Designing a minibinder against an amidohydrolase-related protein

The binder covers an exposed strand of its target, a neighboring helical patch of aromatic and aliphatic side chains, and a stretch near the C-terminus. The target is an amidohydrolase-related domain-containing protein from a bioreactor metagenome.

Target sequence: MTAKVAQQYTSPATWRKVLEHYPTLRLDFAHYGKQYNPLAKPPLKALLENTITSEPWFKEIILLMQEYPNIFADFSFTGTDPRFYDQLKQYVDSIEDRQLAGTIMSRSLFGSDFTVNLSKVESYSNYLRIFEASPFSDEEIDGFARQNPMAFLRLDTPTAR

Starting binder, 84 residues: HPANFYLYISPNAGKFEVDDVSIKIAGDGRIYIFVRNFDSSDETIEELAELLADIFPLLGDDEDDDVSVDDLRKLVKSFLEKNS

Here is the predicted structure of the unmutated complex.
Amino acid sequence: MTAKVAQQYTSPATWRKVLEHYPTLRLDFAHYGKQYNPLAKPPLKALLENTITSEPWFKEIILLMQEYPNIFADFSFTGTDPRFYDQLKQYVDSIEDRQLAGTIMSRSLFGSDFTVNLSKVESYSNYLRIFEASPFSDEEIDGFARQNPMAFLRLDTPTAR
Amino acid sequence: HPANFYLYISPNAGKFEVDDVSIKIAGDGRIYIFVRNFDSSDETIEELAELLADIFPLLGDDEDDDVSVDDLRKLVKSFLEKNS
């Protein structure tokens, strides 16, 4: 898969076209939209050099969360740097619109990429430790790690009869 | 362009709907599709194939946008056979 094709399938703008036809479709954007481009700096290094909450795709995902009910984003890969959690916490705390802040907190997911990153088992233990030591409360951590993934997969809702 | 599927199955007593599908968009361009309310019946396979046939052309601009329901039905069935 080329970098151009990967961007086409990962871009929030591309998926906005889908959402215009299926406004309740449940989507999770990995890494809060941080582009993993093999021709560019690694995403972790870019996070270290720039604030992830100022990135264009991060901002587009937040707009989608405001406009559509079932848009999620996750911390896979970016959550290997504890500065990501500090940045996200700072961003959410600074939002004047507390309904949007609540939306972000309820649509953020921990650990959704680990079934595809099995080669990093030892990194996963450290990744979990960094997450549990983040500036978020125990209730917020339970949200990211359990409640929100259940909502994303609709495991918190009985099947229709 | 087919995606990797992760099936999350519970008995389906009602109609399969778009809200039974959760799509993860990986950072490398892979698409993972989680489906609940999936009973592996031909009807449910057809309904999933129809939904994907509507979605995938919207993602493609200049390449092969013409994705048939038949091709997607076969892909879904093949996935189920590999994971049964």

Every complex here is a computed model, and every binding outcome is a prediction rather than a measurement.

At the start, binder I23 and I25, on the second strand, pair through their backbones with target R26, D28 and A30. Binder I55, L58 and L59, on the first helix, cover the patch around target W15, V18 and Y22.

1. The short version for A13L/A26Q/Y32K/L59F: likely worse binding. Binder F59 keeps the leucine's partners and Q26 gains a hydrogen bond to target D113, but binder I55 loses target Y22. The larger ring may displace the helix, although four simultaneous substitutions leave the cause open. The starting design stays.

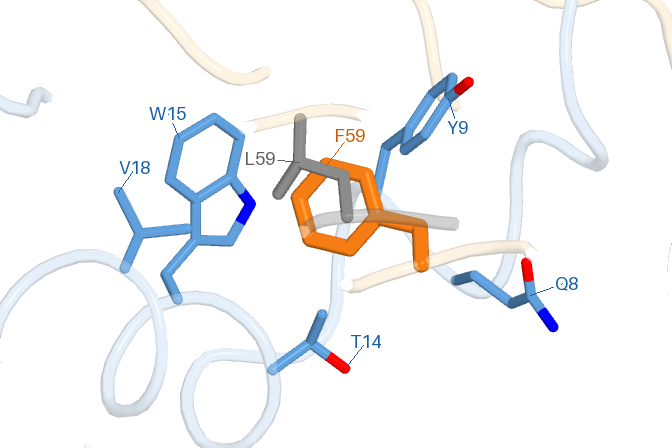
L59F beside target Y9, T14, W15 and V18, with the old side chain gray, the new one orange and target residues blue. Each close-up shows one of several predicted models, with close polar atoms joined by dashes; the description keeps to bonds found in a majority of the models.

2. D19E/K24T may leave the binder about as potent as the best design so far. Binder E19 preserves the hydrogen bond to target T24. The new threonine gives up a salt bridge to target D113 but hydrogen-bonds to target D28, perhaps an even exchange. Neither substitution is kept.

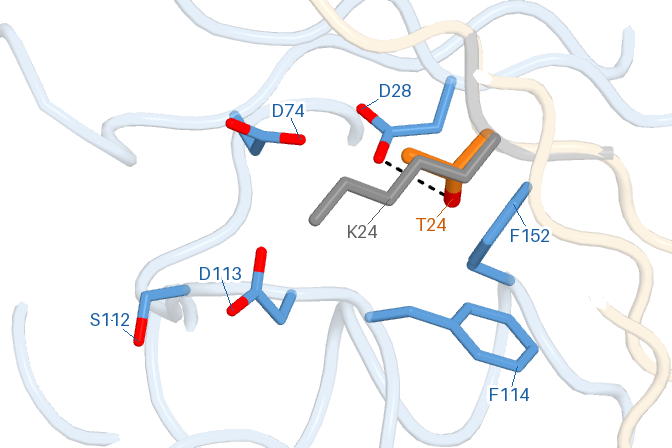
K24T near target D28, D74, S112 and D113.

3. With Y6F/D54E, the binder is predicted to bind about as strongly as before. Binder position 6 has no lasting target contact in either form, while E54 packs against and hydrogen-bonds to target Y22 just as the aspartate does. Both are set aside.

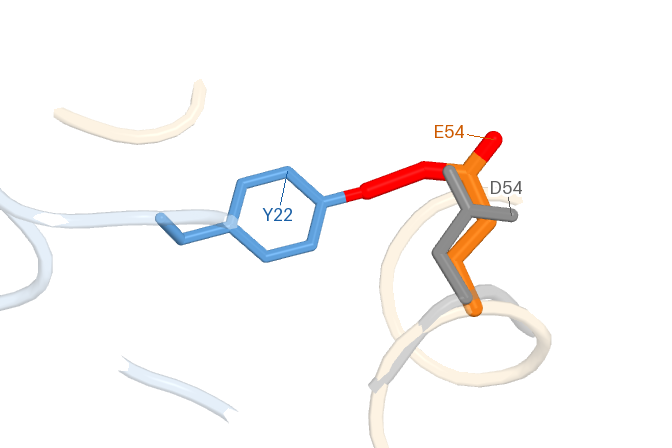
D54E beside target Y22.

4. For S10E/Y32F, the likely result is no change in binding. Neither position engages the target consistently, before or after. Elsewhere, hydrogen bonds form to target R26 and a contact with target T159 disappears, with no evident net benefit. The pair is dropped.

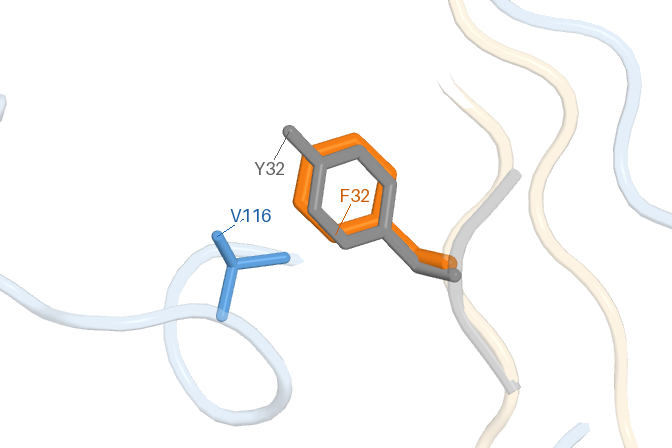
Y32F shown with target V116.

5. V18M/D61W may leave potency about where it is. Binder M18 rests against target Y22, as the valine does. At binder position 61, a salt bridge to target K17 gives way to packing and a hydrogen bond with target Y9, which plausibly compensate. Neither carries forward.

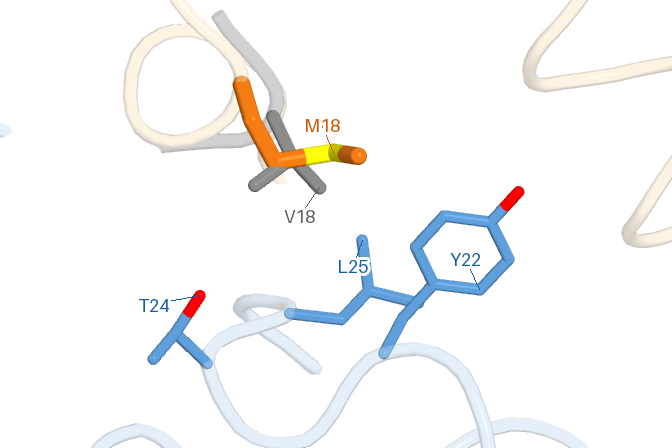
V18M near target Y22, T24 and L25.

6. The R30Y/L58A/L59N design is predicted to bind more weakly. Binder A58 no longer reaches target V18 and H21, and N59 loses target W15 and a backbone hydrogen bond to Q8. Reduced packing and a polar amide probably suit this hydrophobic patch poorly, though their effects cannot be separated. The design is discarded.

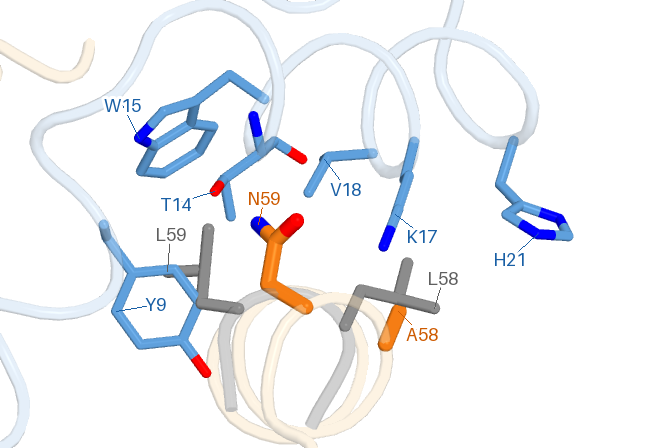
L58A/L59N facing target Y9, W15, V18 and H21.

7. In brief, I23L/D54N/I55L likely worsens binding. Binder L23 retains the isoleucine's contacts, but N54 keeps only its hydrogen bond to target Y22, and L55 loses target W15 and L25. This suggests that side-chain shape matters on the helix, in addition to hydrophobicity. The starting design remains the best so far.

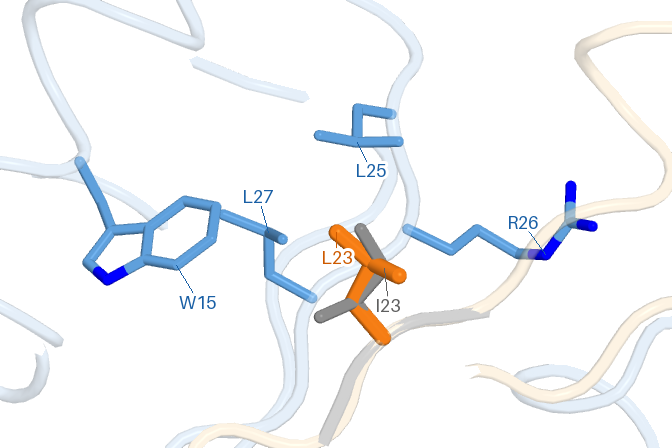
I23L among target W15, L25, R26 and L27.

8. D19E/K24R/A26G/L58I may yield a roughly equally potent binder. Binder R24 exchanges target S112 and D113 for salt bridges to target D28 and D74 and a hydrogen bond to S76. Binder I58 adds target K17, while E19 loses a backbone hydrogen bond to target R154. Gains and losses appear to balance, and nothing is retained.

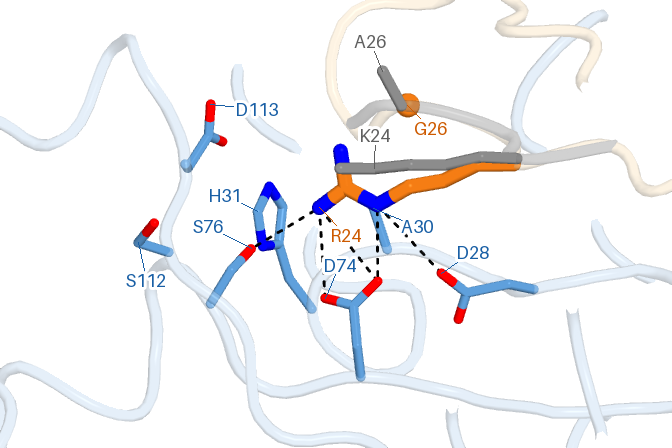
K24R/A26G near target D28, A30, D74 and S76.

9. With A3P/S10K, the binder is predicted to bind more strongly. Two previously idle positions join the interface: binder P3 lies against target Y9, and binder K10 against target L155. Proline rings pack well on aromatics, and lysine has a long nonpolar stem, so either could contribute. Both carry forward.

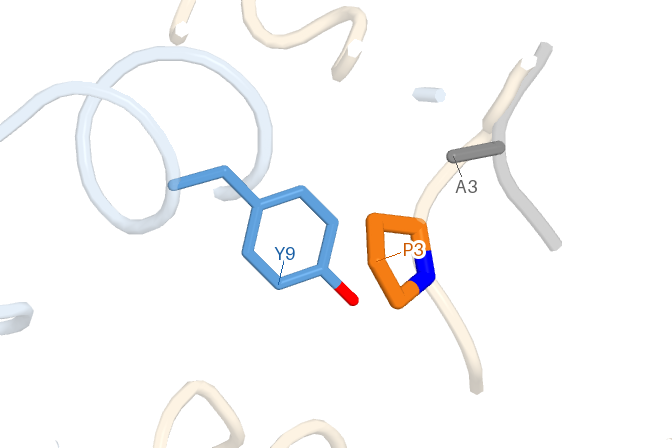
A3P beside target Y9, with the old binder superimposed on the new pose.

10. The verdict on P3K/I25L/L51M is likely worse binding. Binder K3 loses target Y9, and binder L25 keeps its backbone pairing but loses target L27. Binder M51 still meets target Y22. Either loss of packing could explain the decline, and all three are rejected.

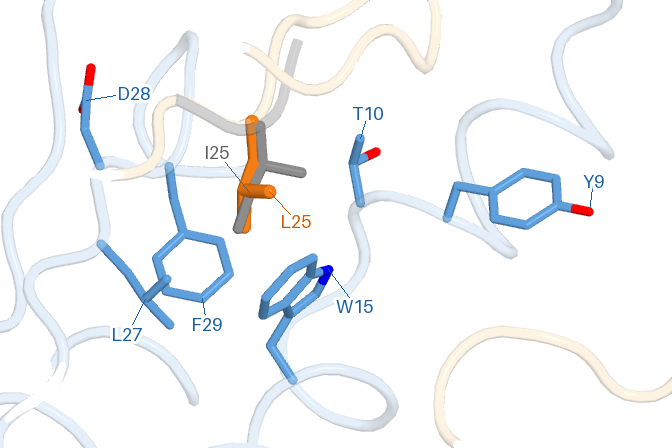
I25L among target T10, W15, L27 and F29.

11. K10R/V18N/K24R may make little difference to potency. Binder R10 keeps target L155. Binder R24 forms salt bridges to target D28, D74 and D113, whereas the lysine in the best design so far only rests against D28. Binder N18 merely grazes target Y22, possibly offsetting that gain. None is kept.

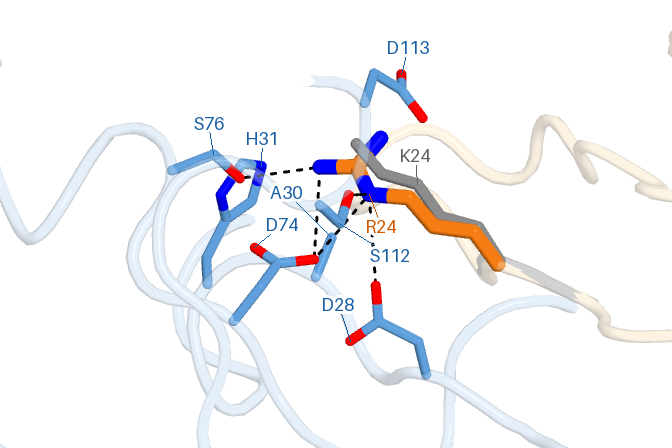
K24R among target D28, D74, S76 and D113.

12. The G14P/D19E/K24R/L59A design is predicted to bind far more weakly. Binder R24 again pairs with target D28 and D74, while A59 loses target V18, E19 loses target R154, and P3 leaves target Y9. These changes do not clearly explain so large a drop. Binder P14 makes no stable target contact, but replacing flexible glycine with proline may distort its loop. The design is discarded.

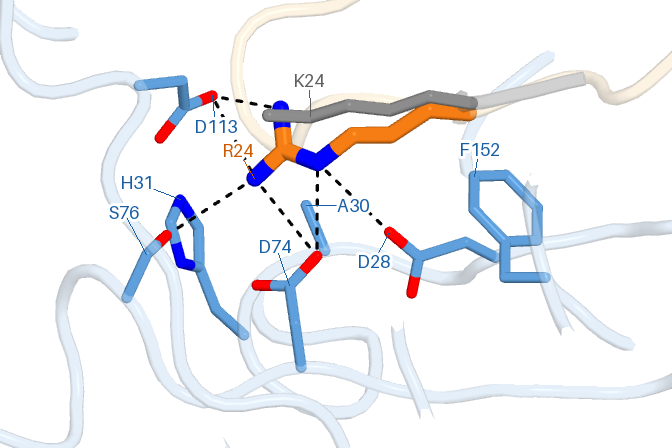
K24R near target D28, H31, D74 and S76.

13. The short version for K24R/R36S/L59A/V67Y: likely no change in binding. Binder S36 forfeits the arginine's hydrogen bonds to target R154 and T157, while Y67 gains one to target Y9. Binder R24 and A59 repeat their contacts from design 12 without its penalty, adding to the suspicion of G14P. Nothing carries forward.

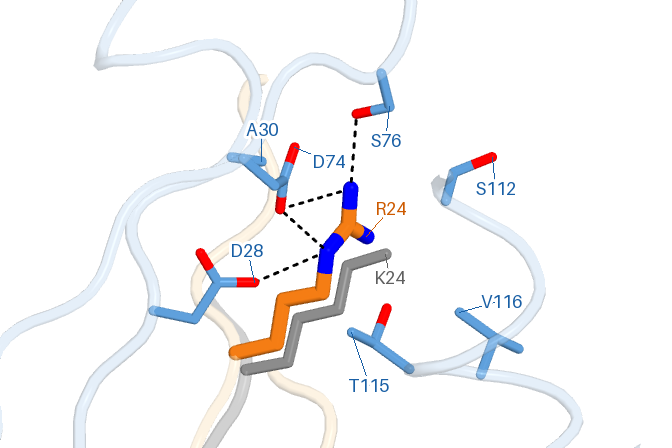
K24R with target D28, D74, S76 and S112.

14. A26E/L58I/L59A may render the binder more potent than the best design so far. Where alanine scarcely meets the target, binder E26 hydrogen-bonds to target Y36. Binder G27 now pairs with the Y36 backbone, and binder D28 touches target P38. On the helix, I58 adds target K17, while A59 loses target V18 but hydrogen-bonds through its backbone to target T14. Both helix substitutions appear earlier without a gain, so the extended strand contact is a plausible, unproven cause. All three are kept.

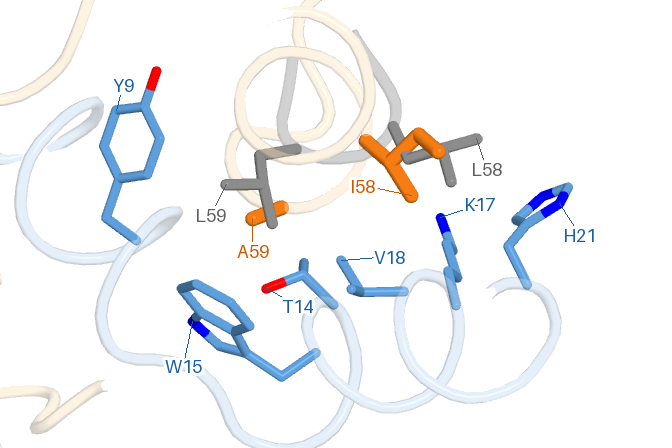
L58I/L59A facing target T14, W15, K17, V18 and H21.

15. With H1G/N12S/D19E/K24R, the binder is predicted to bind more strongly. Binder E19 gains a salt bridge to target R154, and it and V21 form backbone hydrogen bonds to target R26. Binder R24 adds salt bridges to target D28 and D74. Binder position 1 stays peripheral, and S12 loses target T159. Charge pairing may help, but D19E/K24R also occurs in designs 8 and 12, so any benefit seems to depend on context. All four are kept.

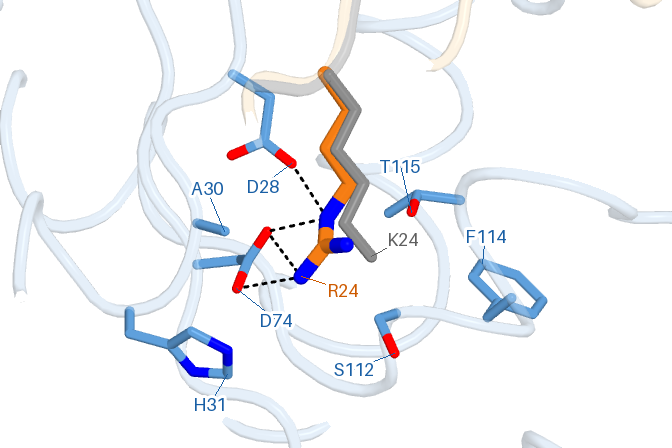
K24R among target D28, A30, D74 and S112.

Design 15 is the best overall and is predicted to bind far better than the starting binder. It carries H1G/A3P/S10K/N12S/D19E/K24R/A26E/L58I/L59A.

Final sequence: GPPNFYLYIKPSAGKFEVEDVSIRIEGDGRIYIFVRNFDSSDETIEELAELLADIFPIAGDDEDDDVSVDDLRKLVKSFLEKNS

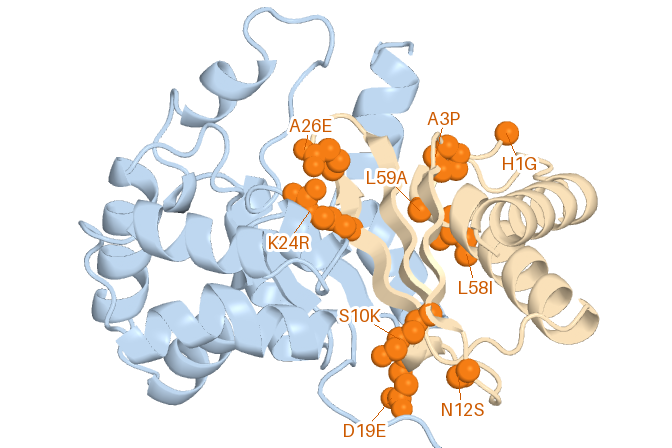
The final complex, with the target pale blue, the binder pale orange and side chains that differ from the start as orange spheres.

The predictions favor a binder strand that pairs with target R26, D28 and A30, with isoleucines at binder positions 23 and 25 against target W15. Around this core they favor polar partners: binder E19 for target R154, R24 for target D28 and D74, and E26 for target Y36, although none is tested alone. On the helix, they favor I55 and I58 over the hydrophobic patch, an acidic residue at 54 for target Y22, and alanine or leucine at 59. Binder P3 and K10 extend the packing to target Y9 and L155.

The substitutions to avoid, each implicated only alongside others, are proline at binder position 14, lysine at 3, leucine at 25 or 55, alanine at 58, and phenylalanine or asparagine at 59.